Researcher: Which surface of this Bifidobacterium toxin does the nanobody cover?

Target: MPPYVLDPSPILCHNITVNIFPSALKHGIEPDDAMYVVEHPLRDLVLREDPLKVLYLGISPDGLPLEVVVADTSRGPALIHAMRMRTQYVKLLEGGRQWT

Starting nanobody: EVQLVESGGGVVQPGGSLRLSCAASGFTDDNAVMYWYRQAAGIERELIAAINKYGYKFYVDSVKGRFTISRDNSENTMYLQMNSLRAEDTGLYYCARTEPPSGGVSIFGRAHLSWGQGTLVTVSS

Folding the sequences together gives this model.
Amino acid sequence: MPPYVLDPSPILCHNITVNIFPSALKHGIEPDDAMYVVEHPLRDLVLREDPLKVLYLGISPDGLPLEVVVADTSRGPALIHAMRMRTQYVKLLEGGRQWT
Amino acid sequence: EVQLVESGGGVVQPGGSLRLSCAASGFTDDNAVMYWYRQAAGIERELIAAINKYGYKFYVDSVKGRFTISRDNSENTMYLQMNSLRAEDTGLYYCARTEPPSGGVSIFGRAHLSWGQGTLVTVSS
């Protein structure tokens, strides 16, 4: 699947407030750690293209593997999910295994 | 504006060792994750290891216990120590890093990576 590239103005991305949904707080991940992973992922995967929803897999500054989801919403981009990376996604990153 | 130059590739026998280096030049104040990828002939480029600026590491299962990623932030250099090399480790090894946020970079969508040119590792008798 080709990556969905929402190529908005780069200034717009830096000027956009990311809303924090209650669902993103459910697992005790600090939003700043989640956003670090969004900015510096090991992998990103487009889950849906319209509206855009992207899964980011990475390592927090404290070394915790995280899965993070950002979605476009009617009120702008939103952090909707952040938790310790589940085994299925860890396997996706470890090579030799496909997610499906 | 970051330039990445890999070195240390070569020909080695099975069971041997190589140490790859990746020197980064240009912009240095960053939170970038640095990566090693490899590409065998006819196969998509695959992630094998990653390290963040604090030295936390991630490895794919096929290299765990044999490869060690490390980073010297004072030298802007990342390393990959490869031990117990196998024929299937043959390929072109690329250094990569996340682009720093700037006026031209979207934080939504697919991450943008800077890439080196690659260094060839050949494992054969």

Modeller: It covers the target's strands around Leu42, Asp44 and Ile59, loops bearing His40 and Pro61, and helical residues Tyr36 and Glu94. All structures and binding outcomes here are computed, not measured. Numbering is sequential along each chain, without an antibody scheme. Each round is compared with the baseline, the best design so far.

Researcher: The binder's CDR3 Phe108 rests against target Val70 and Pro77. Is Phe108Lys a stronger or weaker binder?

Modeller: Much weaker, by prediction, with no reliable pose. A charged amine probably suits these nonpolar neighbours poorly.

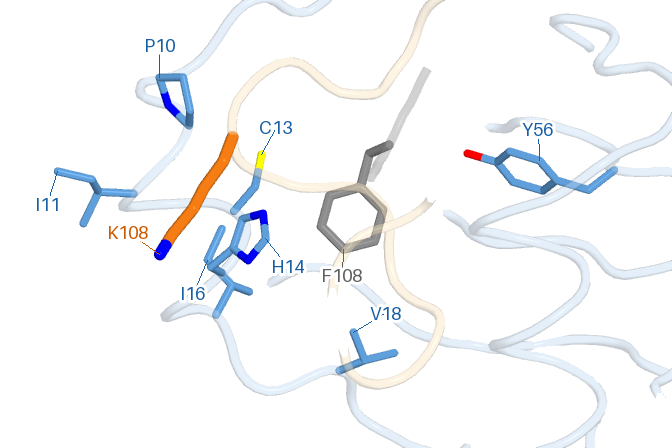
Phe108Lys is laid onto the earlier pose, with the old side chain gray, the new one orange and target residues, including His14, Ile16 and Tyr56, blue. Only one of the repeated predictions is pictured each time, with dashes for its possible hydrogen bonds; the discussion ignores those that don't recur across predictions.

Researcher: The binder's CDR2 Tyr56 contacts target Ile59, Asp62 and Gly63. Is Tyr56Phe neutral?

Modeller: No, it's predicted to be detrimental, and its placement is uncertain. Only the hydroxyl is removed, suggesting that a polar tip helps beside this loop.

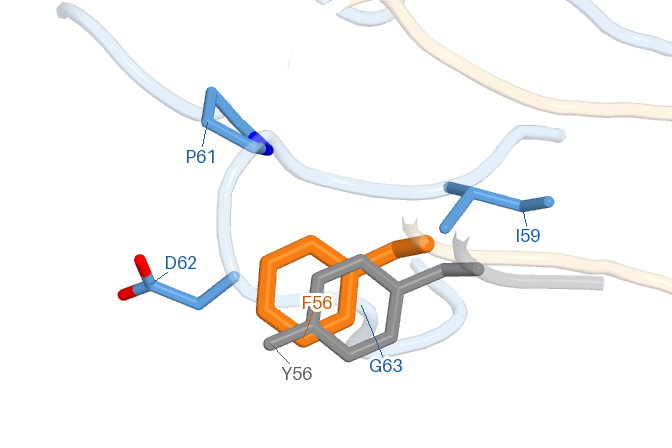
Tyr56Phe is shown with target Ile59, Pro61, Asp62 and Gly63.

Researcher: Ala50 in CDR2 touches target Leu42. Would Ala50Tyr leave binding unaffected?

Modeller: No, predicted binding drops sharply, and no convincing complex emerges. There may be too little room for a ring.

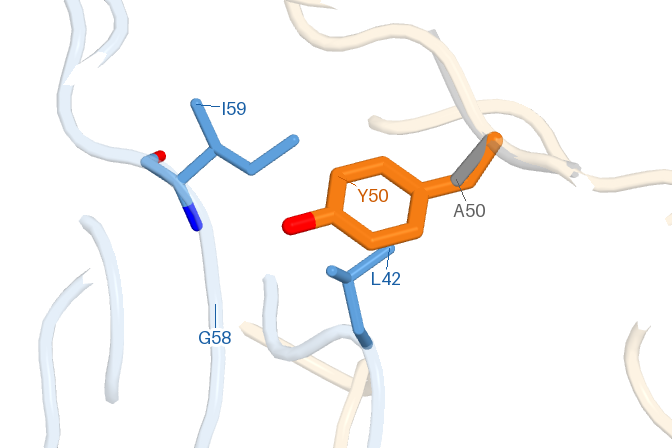
Ala50Tyr is overlaid on the earlier pose beside target Leu42, Gly58 and Ile59.

Researcher: CDR1 Asn31 lies against target Tyr36 and His40, with backbone hydrogen bonds to both, and CDR3 Gly109's backbone bonds to target Tyr56. Is Asn31Ser/Gly109Leu an improvement?

Modeller: Yes, a predicted improvement, and it becomes the baseline. Ser31 keeps only the Tyr36 bond, and Leu109 has no steady contact. The pose shifts: binder Val33 gains target Tyr36 and binder Ile107 gains target Val38 and Pro77, while binder Ala111 loses its bond to target Asp44. New packing may outweigh the lost bonds, but neither substitution can be credited alone.

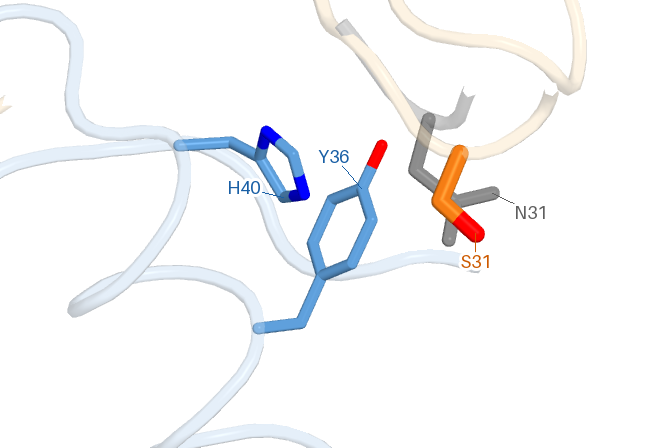
Asn31Ser is shown with target Tyr36 and His40.

Researcher: Asp29 in CDR1 has no lasting target contact. With Asp29Leu, is binding tightened or loosened?

Modeller: Greatly loosened, by the look of the prediction, with no dependable pose. The contacts don't explain why.

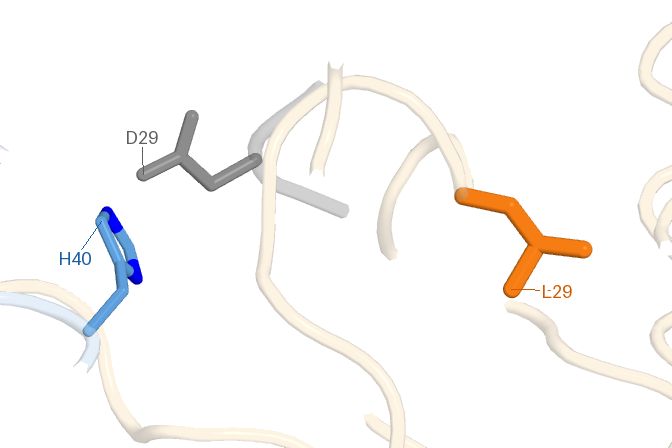
Asp29Leu is overlaid on the earlier pose near target His40.

Researcher: Lys57 in CDR2 grazes target Ile59. How does binding shift, if at all, with Lys57Thr?

Modeller: Predicted binding shifts upward, so the substitution is kept. Threonine also just grazes Ile59. Its branched side chain might favor the local backbone shape, but the contacts offer no explanation.

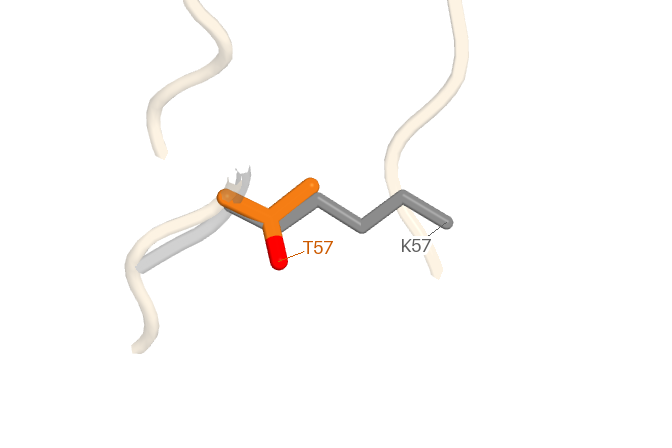
Lys57Thr is shown with no target residue close enough to draw.

Researcher: In CDR3, Thr98 touches and hydrogen-bonds to target His40, while Phe108 now sits among target Leu52, Val54, Val70, Ala71, Asp72 and Pro77. Is Thr98Lys/Phe108Leu stronger or weaker than the baseline?

Modeller: Far weaker, as modelled. Lys98 meets target Pro41 instead of His40, and Leu108 keeps its neighbours except Pro77. Other binder contacts with target Tyr36 and Leu42 disappear. Losing the hydrogen bond, the aromatic ring or both could be responsible.

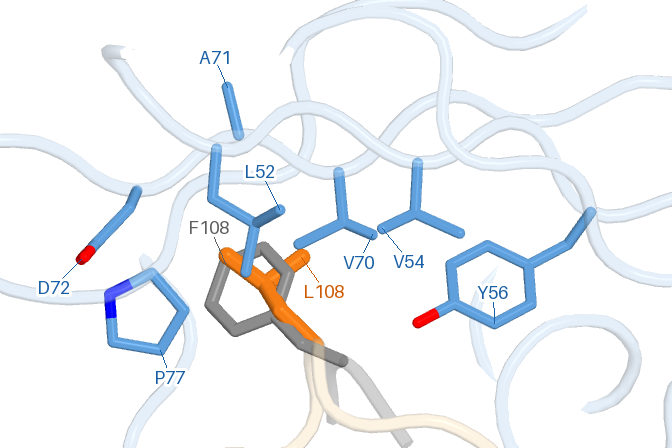
Phe108Leu is shown with target residues including Leu52, Val54, Val70 and Pro77.

Researcher: Binder Tyr56 now lies along target Pro61, Asp62 and Gly63. Is Tyr56Gln a neutral change?

Modeller: No, it's computed to be highly detrimental, leaving no trustworthy pose. Polarity alone apparently cannot replace a broad ring against this loop.

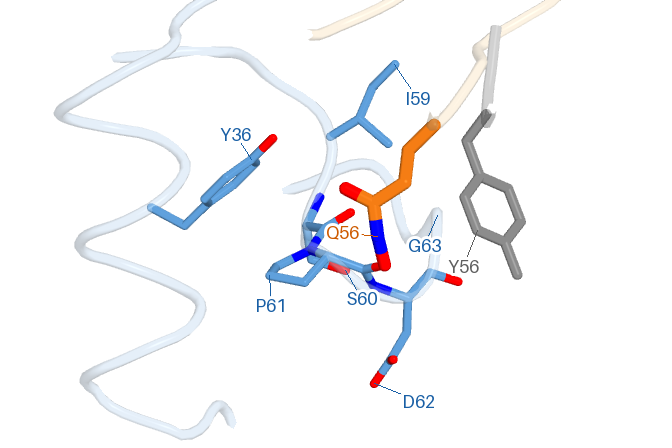
Tyr56Gln is shown with target Tyr36 and Ile59 through Gly63.

Researcher: Gly104 in CDR3 has no regular target partner. Would Gly104Ser leave binding unaffected?

Modeller: Yes, predicted binding is essentially unaffected, and the baseline stays. Binder Pro100 picks up target His14, but the serine finds no steady partner, which may be why it is tolerated.

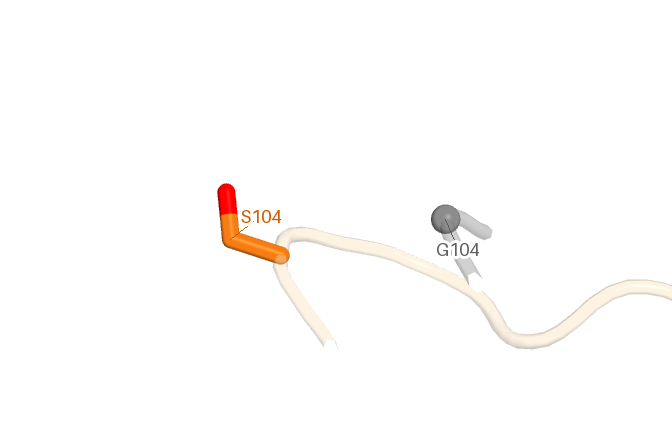
Gly104Ser is shown with the old binder laid onto the new pose and no target residue near enough to draw.

Researcher: Binder Ser31 bonds through its backbone to target Tyr36, and CDR3 Ala111 touches target Pro41. Does Ser31Asp/Ala111Ser improve on the baseline?

Modeller: No, it's a predicted step backward. Asp31 contacts target Tyr36 and His40, with a backbone bond to the latter, while Ser111 loses Pro41. In the shifted pose, binder Leu109 gains a backbone bond to target Tyr56, but binder Val33, Leu47 and Tyr56 lose target Tyr36, Leu42 and Pro61, respectively. That lost packing may be the cost, and either substitution could cause it.

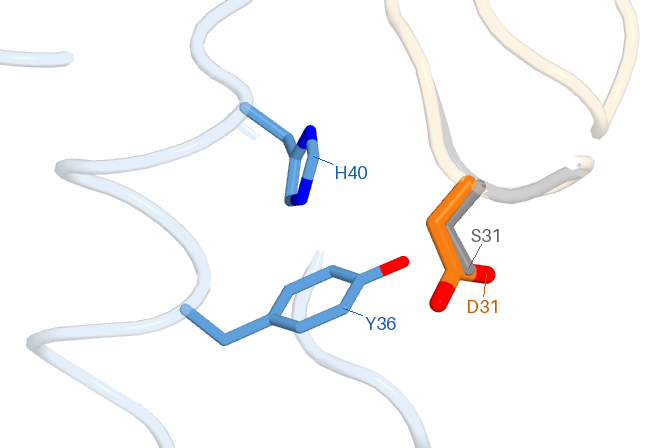
Ser31Asp is shown near target Tyr36 and His40, with the old binder laid onto the new pose.

Researcher: Does Tyr56Arg, replacing the binder's ring against target Pro61, Asp62 and Gly63, tighten or loosen binding?

Modeller: It loosens modelled binding. Arginine retains Asp62 and Gly63 and hydrogen-bonds to the Asp62 backbone, but loses Pro61. Binder Ile107 also loses a backbone bond to the target's own Tyr56. Together, the phenylalanine, glutamine and arginine variants suggest that this position benefits from both ring and hydroxyl.

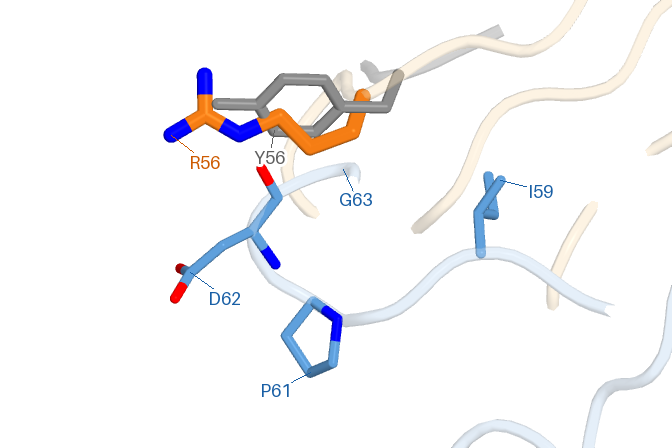
Tyr56Arg is shown with target Ile59, Pro61, Asp62 and Gly63.

Researcher: CDR3 Leu109 only brushes target Asp44 and Tyr56. Does binding shift with Leu109Ile?

Modeller: It doesn't shift appreciably in the prediction, so leucine stays. Isoleucine brushes target Tyr56, and binder Ser31 gains a backbone bond to target His40. Exchanging similar side chains probably matters little with so little contact.

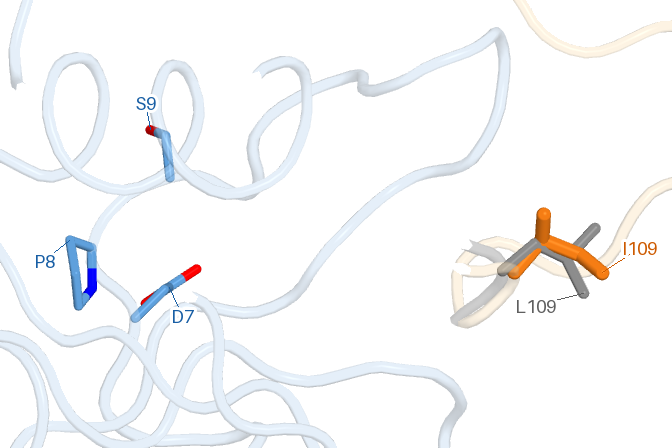
Leu109Ile is shown with target Asp7, Pro8 and Ser9.

Researcher: Tyr54 in CDR2 leans on target Pro61. Is the Tyr54Leu variant stronger or weaker?

Modeller: Weaker, by prediction. Leucine only skims target Ile59, Ser60 and Gly63. The pose moves, separating binder Tyr56 from target Pro61 and binder Ile107 from target Pro77, and breaking the backbone bond between binder Asp61 and target Glu94. Aromatic rings often stack well on proline, which leucine may not reproduce.

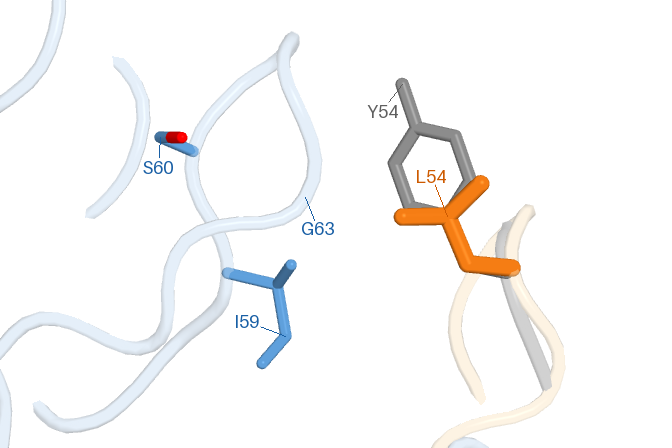
Tyr54Leu is shown near target Ile59, Ser60 and Gly63, with the old binder laid onto the new pose.

Researcher: Binder Phe108 occupies the largely nonpolar patch around target Val70, and CDR3 Arg110 forms a salt bridge with target Asp44. Is Phe108Pro/Arg110Glu neutral?

Modeller: No, it's predicted to be severely detrimental, with no credible pose. Proline removes the aromatic ring and constrains the backbone, while glutamate could repel Asp44. Their effects cannot be separated here.

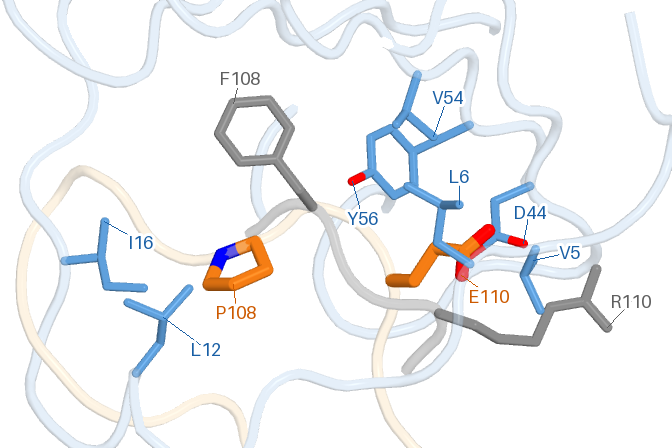
Phe108Pro/Arg110Glu is overlaid on the earlier pose, with target residues including Ile16, Asp44, Val54 and Tyr56.

Researcher: Phe58 in CDR2 nestles against target Leu42, Leu93 and Glu94. Would Phe58His leave binding unchanged?

Modeller: No, computed binding falls steeply, and the binder cannot be placed reliably. A smaller, more polar ring probably matches the two leucines poorly.

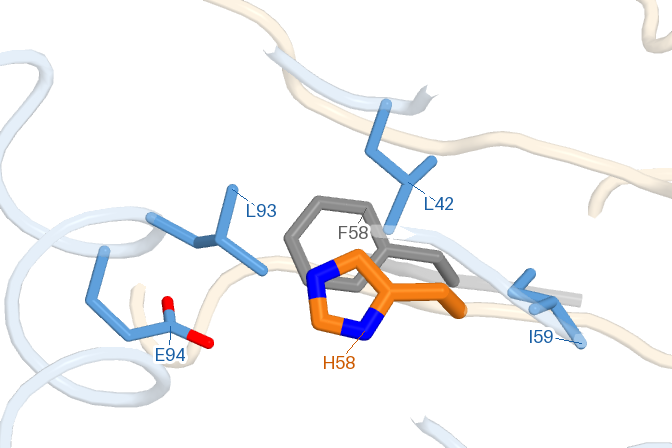
Phe58His is shown with target Leu42, Ile59, Leu93 and Glu94.

Researcher: Lys53 in CDR2 makes glancing contact with target Tyr36. Is Lys53Val an improvement?

Modeller: Yes, predicted binding improves, making this the baseline. Valine also scarcely reaches Tyr36. Binder Pro100 gains target His14, while binder Ile107 loses target Pro77. That His14 contact also appears with Gly104Ser without benefit, so the cause remains unclear.

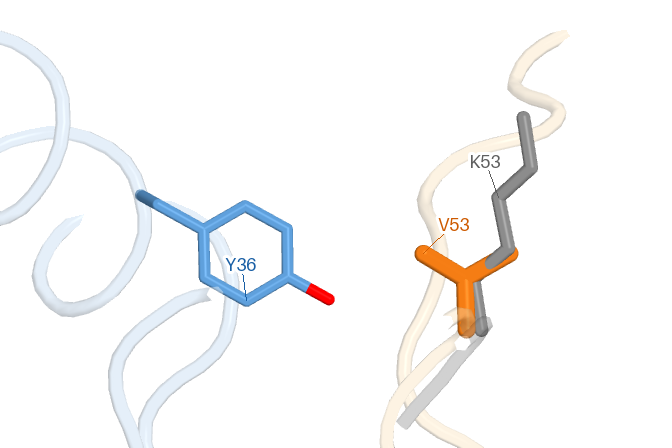
Lys53Val is shown with target Tyr36.

Researcher: Which design ranks best overall?

Modeller: The one carrying Asn31Ser/Lys53Val/Lys57Thr/Gly109Leu. Its predicted binding is far better than the start's, with moderate confidence in the interface.

Final nanobody: EVQLVESGGGVVQPGGSLRLSCAASGFTDDSAVMYWYRQAAGIERELIAAINVYGYTFYVDSVKGRFTISRDNSENTMYLQMNSLRAEDTGLYYCARTEPPSGGVSIFLRAHLSWGQGTLVTVSS

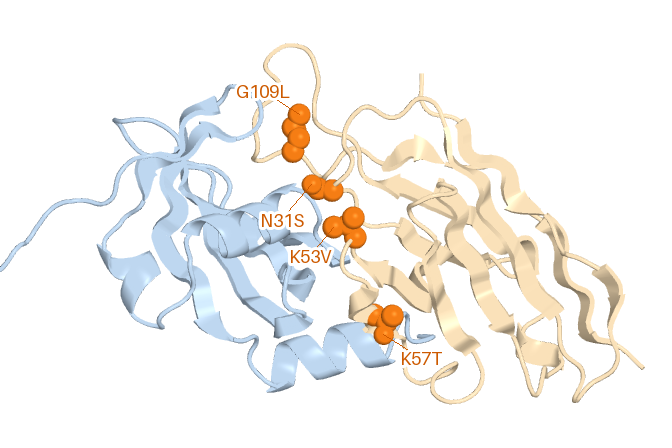
The final complex shows the target in pale blue and the binder in pale orange, with side chains differing from the start as orange spheres.

Researcher: What does this target want from a binder?

Modeller: The predictions favor aromatic side chains at the main contacts: binder Tyr54 and Tyr56 on the target's Pro61 loop, Phe58 against target Leu42 and Leu93, and Phe108 by target Pro77. They also support keeping binder Thr98's hydrogen bond to target His40 and binder Arg110's salt bridge to target Asp44, though both are changed only alongside position 108.

At the binder's lighter contacts, they favor uncharged valine at 53 and threonine at 57 over lysine, and Ser31 paired with Leu109. They argue against tyrosine's bulk at 50, lysine's charge at 108, a polar ring at 58, replacing tyrosine at 54 or 56, and putting leucine in place of Asp29.